# Mutating a nanobody against the chaperone NapD

The target was the chaperone NapD from Aggregatibacter segnis, possibly a single domain of it. The site lay mainly on its β-strands and adjoining loops, where hydrophobic side chains sit among polar and charged ones. The binder was a 123-residue nanobody.

Target sequence: MNETEVLTMEEAKDWHVVGLVVQGKPQKIPAIRTALLAIPNTEVPTFDEKIGKIVAVMQSHDQHILLNNMESVKDIDGVITVSLIYHQQDEQSE

Starting nanobody: QVQLQESGGGLVQAGSSLRLACAATGSSGYLVNMGWYRQAPGKQRGMVAIILSSGNTYYADSVKGRFTISRDNAKNTVYLQMNSLKPEDTATYYCHAPYLENYNFRVKLYRYWGQGTQVTVSS

Modelled complex:
């Protein structure tokens, strides 16, 4: 069986991006940030310990991997809520 | 608002090279990645190459070893070096740059596309 052929047809179609706002206990924010950064293709553009918020971006070639990674965030110690950043409608460059 | 300006397309013979460039200008938001997608008539738009802010790169299997994506962070510009071009590489090539705007944790994610540049490879 040609795994490369199957993956190419299914997984080469798009690159998937999601943004998250993570609310957590302020004293846990450094540890939550470290746990987020250990997730593949996950970045933390900004955070604020005082208000307990982190902005995270997750990416993957595979929507299933992305969904599983997103779901794992709520299980990180100290996380209270995870809010999805909604996309604006796609637009041509101005 | 982000502007994506593409350049470098054209008509070439098989085996030739082209270099595409895409400059992102505008908002000071966080560029999540930059990359290239392509669409041939009657086909869905598909990923060609992506470079993340980390510098990690991803390529479609059909272009691995022939295409190289690179980035000049100072200019927010991404380049696609396309070597050993084949007729099946003929498509409109689109620059794509999703980015985040964060205003006191009121965060929006935008998905911008360039207008496209035509690459035509004749045999």
């Amino acid at each position: 069986m040609n795994e490369t052929e199957v993956l190419t047809m299914e997984e080469a179609k798009d690159w998937h991006v999601v943004g998250l706002v993570v609310q957590g206990k302020p004293q846990k924010i450094p540890a939550i940030r470290t746990a987020l950064l250990a997730i593949p293709n996950t970045e933390v553009p900004t955070f604020d310990e005082k208000i307990g918020k982190i902005v995270a971006v997750m990416q993957s070639h595979d929507q299933h991997i992305l969904l599983n990674n997103m779901e794992s965030v709520k299980d990180i110690d100290g996380v209270i809520t995870v809010s999805l950043i909604y996309h604006q409608q796609d637009e041509q460059s101005e | 608002q982000v502007q994506l300006q593409e350049s470098g397309g054209g008509l070439v013979q098989a085996g030739s090279s082209l270099r595409l460039a895409c400059a992102a200008t505008g908002s000071s938001g966080y560029l999540v990645n930059m990359g290239w997608y392509r669409q041939a008539p009657g086909k869905q738009r598909g990923m060609v190459a992506i470079i993340l802010s980390s510098g990690n790169t991803y390529y479609a299997d059909s272009v691995k070893g022939r295409f190289t994506i690179s980035r000049d962070n100072a200019k927010n510009t991404v380049y696609l070096q396309m070597n050993s071009l084949k007729p099946e590489d003929t498509a409109t090539y689109y620059c794509h740059a999703p980015y985040l705007e964060n205003y006191n944790f009121r965060v929006k994610l935008y998905r911008y596309w360039g207008q496209g540049t035509q690459v035509t490879v004749s045999s």

Residues are numbered sequentially along each chain, with no antibody numbering scheme. All structures and outcomes were computed, and none was confirmed by experiment. Each variant was compared with the baseline, the best design up to that point.

1. S53M/F105T changed CDR2 and CDR3. S53 had hydrogen-bonded to target E43, while F105 lay against target F47, D48, I51, K53, I54 and V55. The pair was computed to be unfavorable. The nanobody shifted, M53 only grazed E43, and T105 found no lasting partner. Losing either the hydroxyl or the broad aromatic contact could have been responsible.

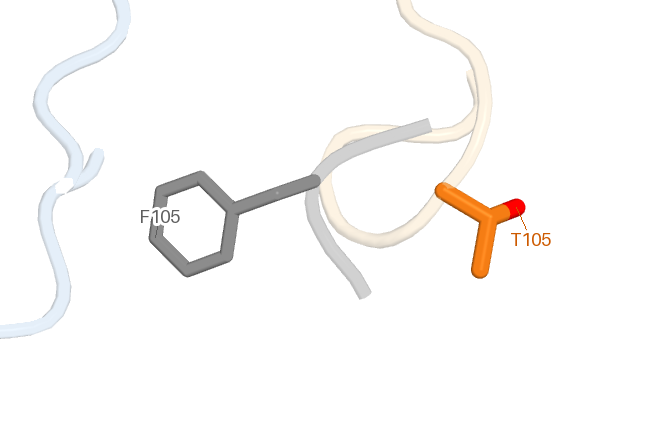
F105T, with the old binder laid onto the new pose, old side chain gray and new orange; target residues, blue in the close-ups, are too distant to be drawn here. Only one of the repeated predictions is pictured each time, with dashes for its possible hydrogen bonds; the text goes by what most predictions agree on, which may be fewer bonds.

2. Y58G/R111L removed a CDR2 ring that touched target W15 and hydrogen-bonded to N41, along with a CDR3 arginine resting against target D90. Predicted binding was essentially unchanged, and the baseline stayed. G58 merely brushed target M9, L111 met H87, and framework M47 gained a main-chain hydrogen bond with target K13. Either the original contacts mattered little or the new ones compensated.

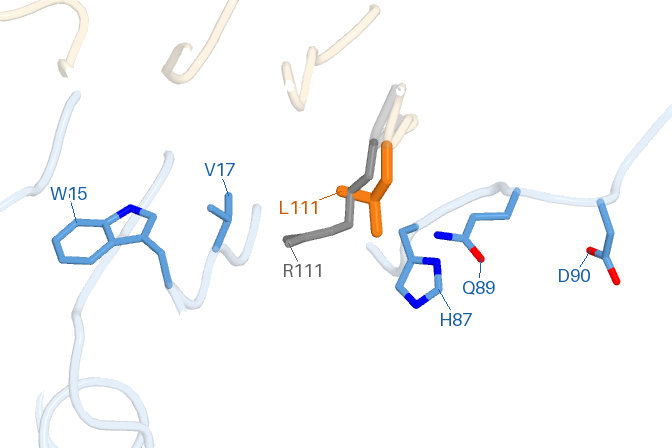
R111L with target W15, V17, H87, Q89 and D90.

3. In Y30F/F105M, the CDR1 tyrosine had hydrogen-bonded to target E43 and leaned on P45, and F105 had covered the target patch from F47 to V55. By the model, this variant was less likely to bind. F30 kept P45 but had no hydroxyl for E43. M105 retained D48, I51, K53 and V55 but lost F47 and I54. Both changes preserved hydrophobic character, suggesting that this alone was insufficient at one or both positions.

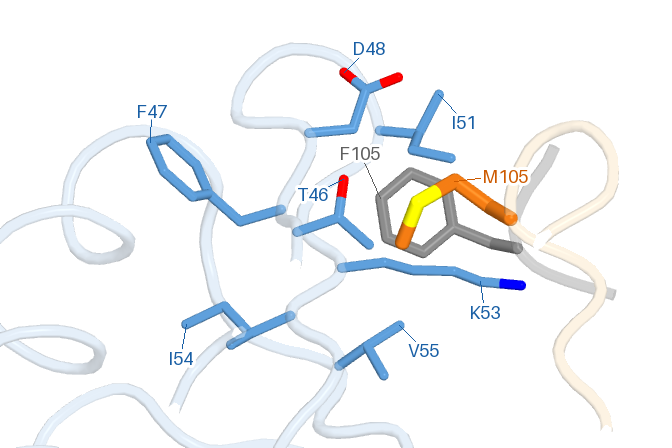
F105M with target T46, F47, D48, I51, K53, I54 and V55.

4. Y30I/L100I replaced the same tyrosine, partner of target E43 and P45, and a CDR3 leucine touching target V55. The computed effect was unfavorable. I30 still reached P45, and I100 lay against V57 instead. The missing bond to E43 was a plausible cause, though a cost from the altered branching at 100 could not be excluded.

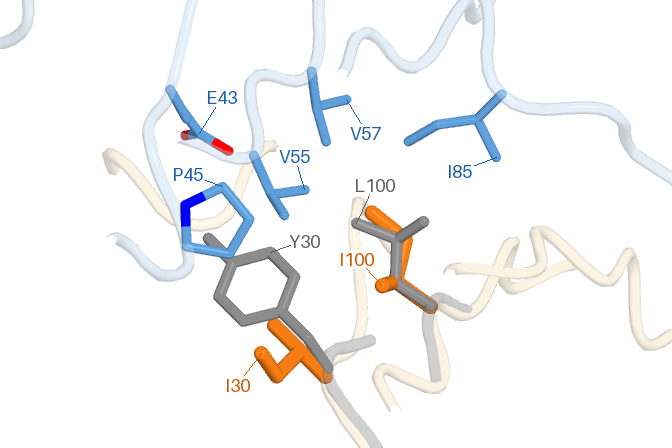
L100I/Y30I with target E43, P45, V55, V57 and I85.

5. Y30I/S54N paired that tyrosine substitution with one at CDR2 S54, which had only skimmed target E43. The model made this variant less likely to bind. I30 stayed against P45, and the backbone of N54 hydrogen-bonded to E43. That bond apparently did not make up for the tyrosine's, unless the asparagine carried a penalty of its own.

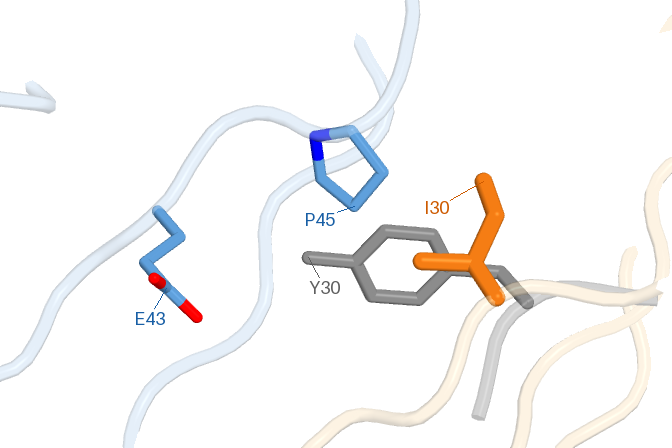
Y30I with target E43 and P45.

6. Y58F/Y110F removed two hydroxyls. Y58 had contacted target W15 and bonded to N41, and CDR3 Y110 had lightly touched target Q88. The computed effect was neutral, so neither mutation was kept. F58 held W15, F110 settled against Q88, and framework Y37 gained a hydrogen bond to target D14. As in variant 2, the bond from 58 to N41 looked dispensable.

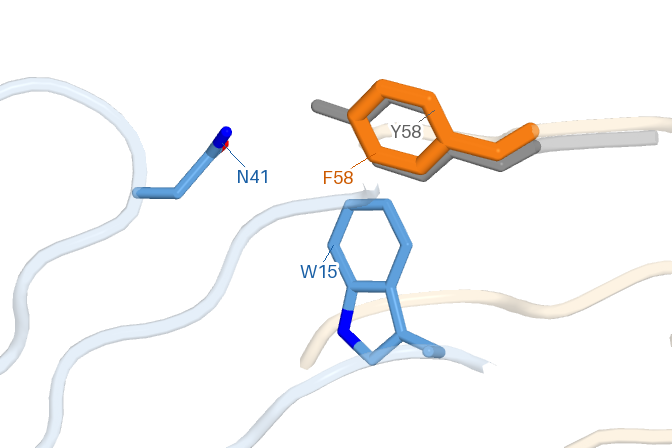
Y58F with target W15 and N41.

7. R111K exchanged the arginine beside target D90 for another positive residue. The variant was about as likely to bind as the baseline, by the model, and was set aside. K111 lay against target H87 and bonded to D90 through its backbone. The guanidinium group seemed to offer nothing special in this setting.

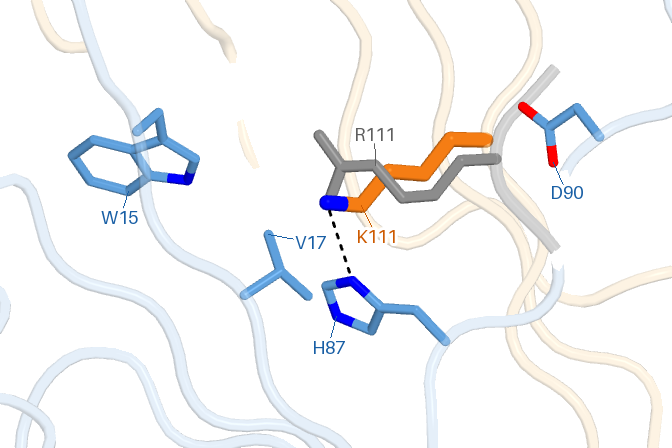
R111K with target W15, V17, H87 and D90.

8. L52V/Y112M shortened a CDR2 leucine that touched target W15 and N41 and replaced a CDR3 tyrosine that grazed target Q92. The pair was computed to be favorable and became the baseline. V52 kept W15 and traded N41 for Q59, M112 had no persistent contact, and binder M47 gained the main-chain bond to target K13. A smaller residue at 52 may have let CDR2 seat better, but the mutations were not tested separately.

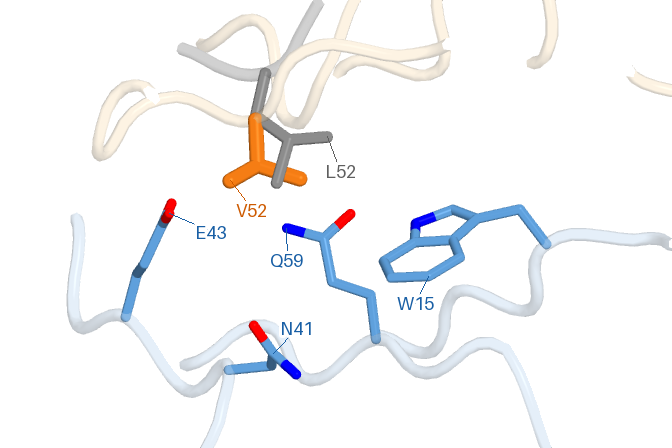
L52V with target W15, N41, E43 and Q59.

9. N102L/V107Y altered CDR3, where N102 had brushed target T46 and V55, and V107 had nestled against target V21, V55 and I85. The variant was less likely to bind, by the model. L102 met T46 and Y107 kept the valine's partners, but the nanobody moved: its F105 lost T46 and F47, and its L100 exchanged V57 for I85. The tyrosine may have been too bulky for that hydrophobic spot, displacing the loop.

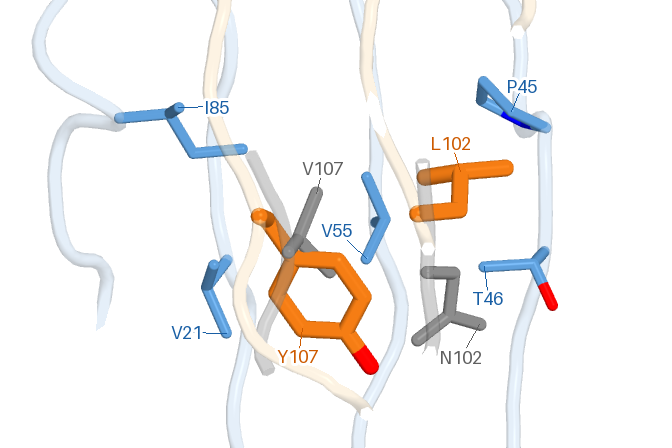
V107Y/N102L with target V21, P45, T46, V55 and I85.

10. I50Y/F105N enlarged the CDR2 residue against target W15 and put a small amide in place of the ring spanning target T46, F47, D48, I51 and K53 to V55. This was computed to be strongly unfavorable. No reliable binding arrangement emerged, so contacts could not be assigned. Crowding at W15 and loss of the aromatic surface were both possible causes.

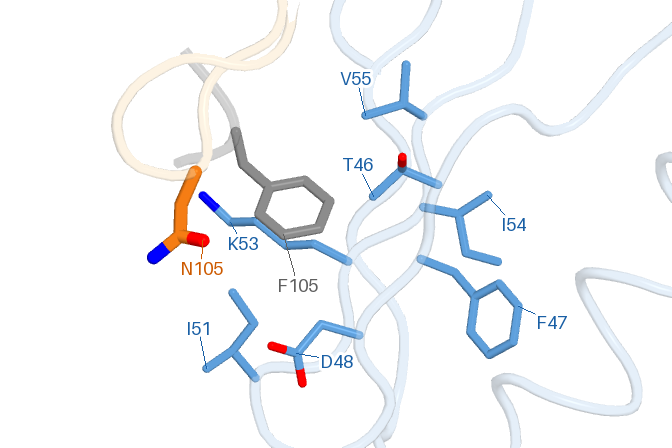
F105N, with the variant laid onto the earlier design's pose, among target T46, F47, D48, I51, K53, I54 and V55.

11. F105H changed only the ring lying across the target patch from T46 to V55. By the model, binding became less likely. H105 just reached K53 as the nanobody repositioned. Binder L109 gained a main-chain bond with target Y86, but V107, M47 and R111 lost their contacts with target V21, K13 and H87, respectively. This isolated position 105 and suggested that it anchored the loop through a large nonpolar ring, which the smaller, polar imidazole could not mimic.

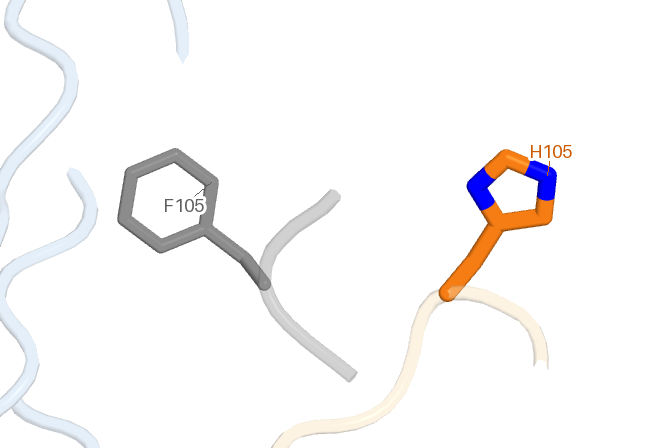
F105H, with the old binder laid onto the new pose and no target residue near enough to draw.

12. Y30S substituted a short side chain for the tyrosine that bonded to target E43 and rested on P45. The variant was much less likely to bind, by the model. S30 made no consistent contact. A hydroxyl by itself was evidently not enough: the ring probably both covered P45 and carried the hydroxyl out to the carboxylate.

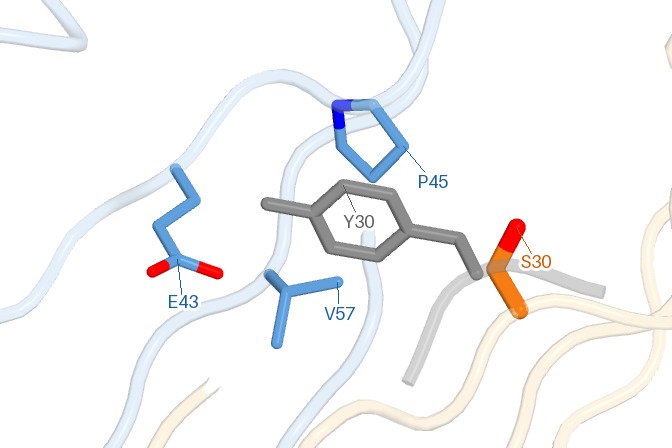
Y30S with target E43, P45 and V57.

13. V32F/S54D enlarged a CDR1 valine touching target V17, V57 and Q59, and placed a charge on the serine at the edge of target E43. The computed result was markedly unfavorable. F32 kept those partners and added a backbone hydrogen bond to Q59, while D54 stayed clear of the target. Repulsion between D54 and E43 was a reasonable inference, although the ring could also have crowded the interface.

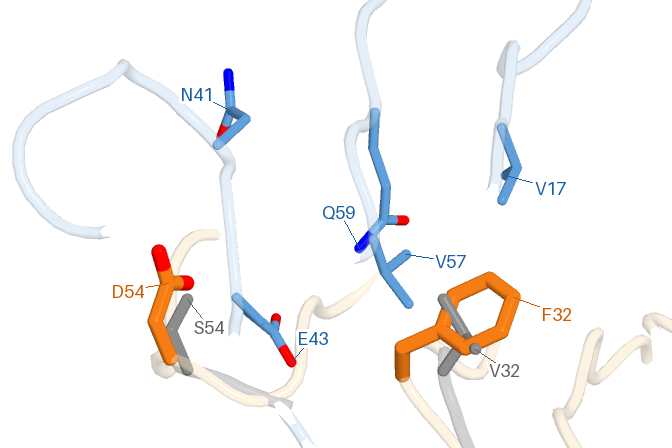
V32F/S54D with target V17, N41, E43, V57 and Q59.

14. Y30V put a small branched hydrophobe in place of the tyrosine contacting target E43 and P45. The mutation was computed to be unfavorable. V30 held neither partner, and binder L109 lost target V17, although the backbone of binder S54 picked up E43. Like serine, valine seemed too short for the job.

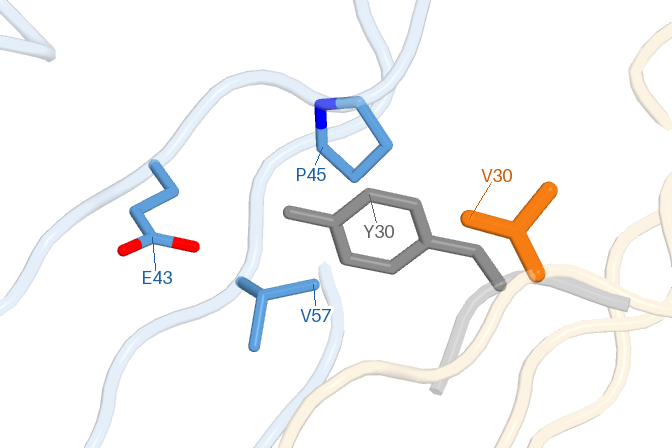
Y30V with target E43, P45 and V57.

15. V52T swapped a methyl for a hydroxyl on the residue touching target W15 and Q59. The model rated the variant more likely to bind, and it became the baseline. T52 itself only grazed E43 and Q59. Elsewhere, binder Y37 hydrogen-bonded to target D14 and the backbone of W15, and P98 met target V17, while F105 lost T46. Threonine may have suited its polar neighbors better, but its own contacts did not explain the gain.

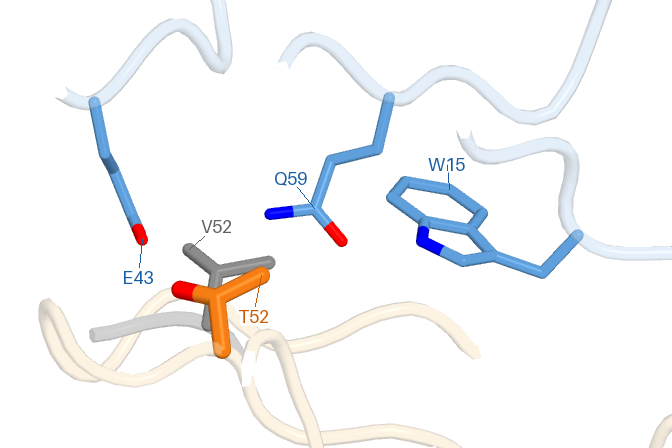
V52T with target W15, E43 and Q59.

16. L109I/R111W changed CDR3 again. L109 had lain against target V17, V18, Y86 and H87 with a main-chain bond to Q88, and R111 had touched H87 with a main-chain bond to target E91. The pair was unfavorable in the computation. I109 made only glancing contacts, W111 kept just H87, and binder Y37 and P98 lost their recent gains. Since 111 had tolerated other residues, β-branching at 109 was suspect, though tryptophan's bulk could also have interfered.

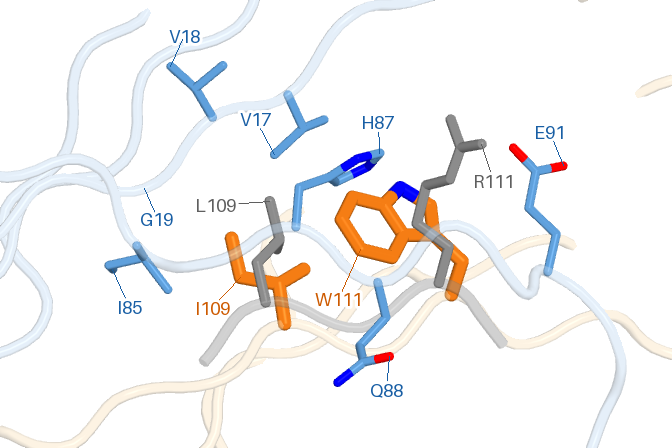
L109I/R111W with target V17, V18, G19, I85, H87, Q88 and E91.

17. V32A trimmed the valine now touching target V17 and V57. The likelihood of binding hardly changed, by the model, and the baseline kept its valine. A32 bonded to target Q59 through its backbone. Binder N56 gained a hydrogen bond to target N41 and D61 a salt bridge with K13, while Y37 lost its bond to W15. The polar gains perhaps balanced the lost packing.

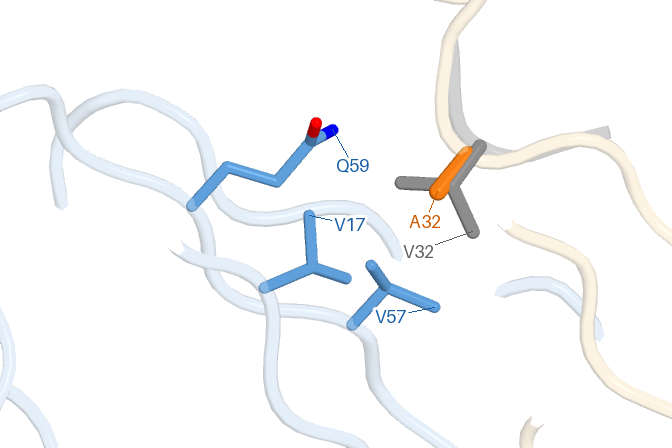
V32A with target V17, V57 and Q59.

18. Y30E/L100I replaced the tyrosine engaging target E43 and P45 and a leucine now loosely touching target G19, P45 and V55 to V57. By the model, this variant was far less likely to bind. Both new residues met P45, but the bond to E43 vanished, and binder Y37, P98 and L109 each lost a contact. An acid beside E43 probably added repulsion, though the share due to L100I was unknown.

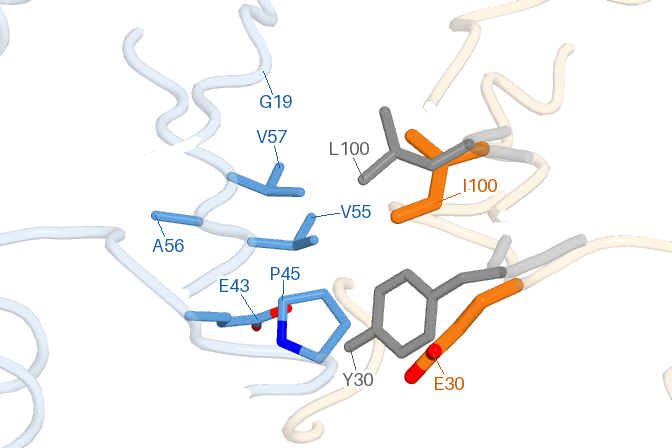
L100I/Y30E with target G19, E43, P45, V55, A56 and V57.

19. V32A/P98D trimmed the valine against target V17 and V57 and replaced the CDR3 proline that also touched V17. The combination was computed to be favorable and was kept. A32 touched V57 and bonded to Q59 through its backbone, while D98 stayed against V17. Binder R111 gained a salt bridge with target D14, N56 bonded to N41, and F105 traded I54 for T46. Because V32A alone had been neutral, the gain pointed to P98D, by itself or together with the alanine. Removing proline may have freed CDR3 to adjust.

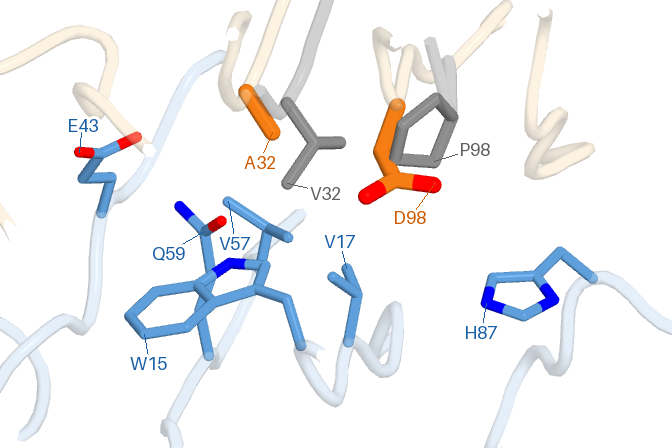
V32A/P98D with target W15, V17, E43, V57, Q59 and H87.

Variant 19 was the best overall, carrying V32A/L52T/P98D/Y112M relative to the start. By the model, it was far more likely to bind than the starting nanobody, and its interface was predicted with confidence.

Final nanobody: QVQLQESGGGLVQAGSSLRLACAATGSSGYLANMGWYRQAPGKQRGMVAIITSSGNTYYADSVKGRFTISRDNAKNTVYLQMNSLKPEDTATYYCHADYLENYNFRVKLYRMWGQGTQVTVSS

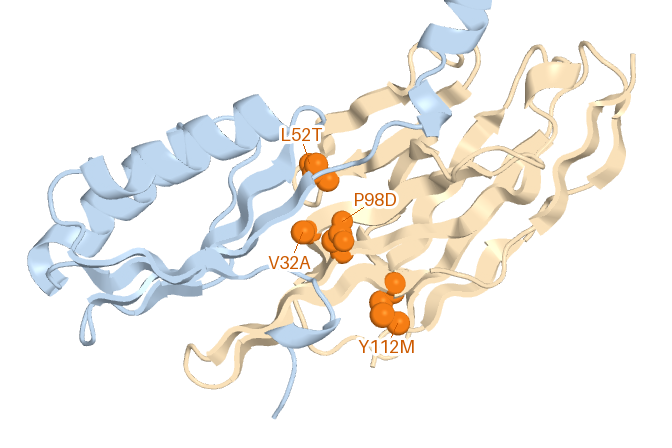
The final complex, with the target pale blue, the binder pale orange and side chains that differ from the start as orange spheres.

For this target, the predictions favored two aromatic anchors on the binder: tyrosine at 30, covering target P45 and bonding to E43, and phenylalanine at 105, spread over the target patch around F47, I51 and V55. Every variant that replaced either was computed to be unfavorable. On less direct evidence, they favored keeping modest aliphatic residues in the binder: V107 against target V21, V55 and I85, L109 against V17 and Y86, and I50 against W15.

Around those contacts, the predictions favored a small polar threonine at binder 52, and aspartate at 98 alongside alanine at 32. Binder Y37 and R111 engaged target D14 and W15 in the final model, although 111, like 58, had tolerated substitution earlier. The changes to avoid, by the model, were shorter or more polar replacements for either anchor and, more tentatively, acids near target E43 or bulky rings at binder 32, 50 and 107.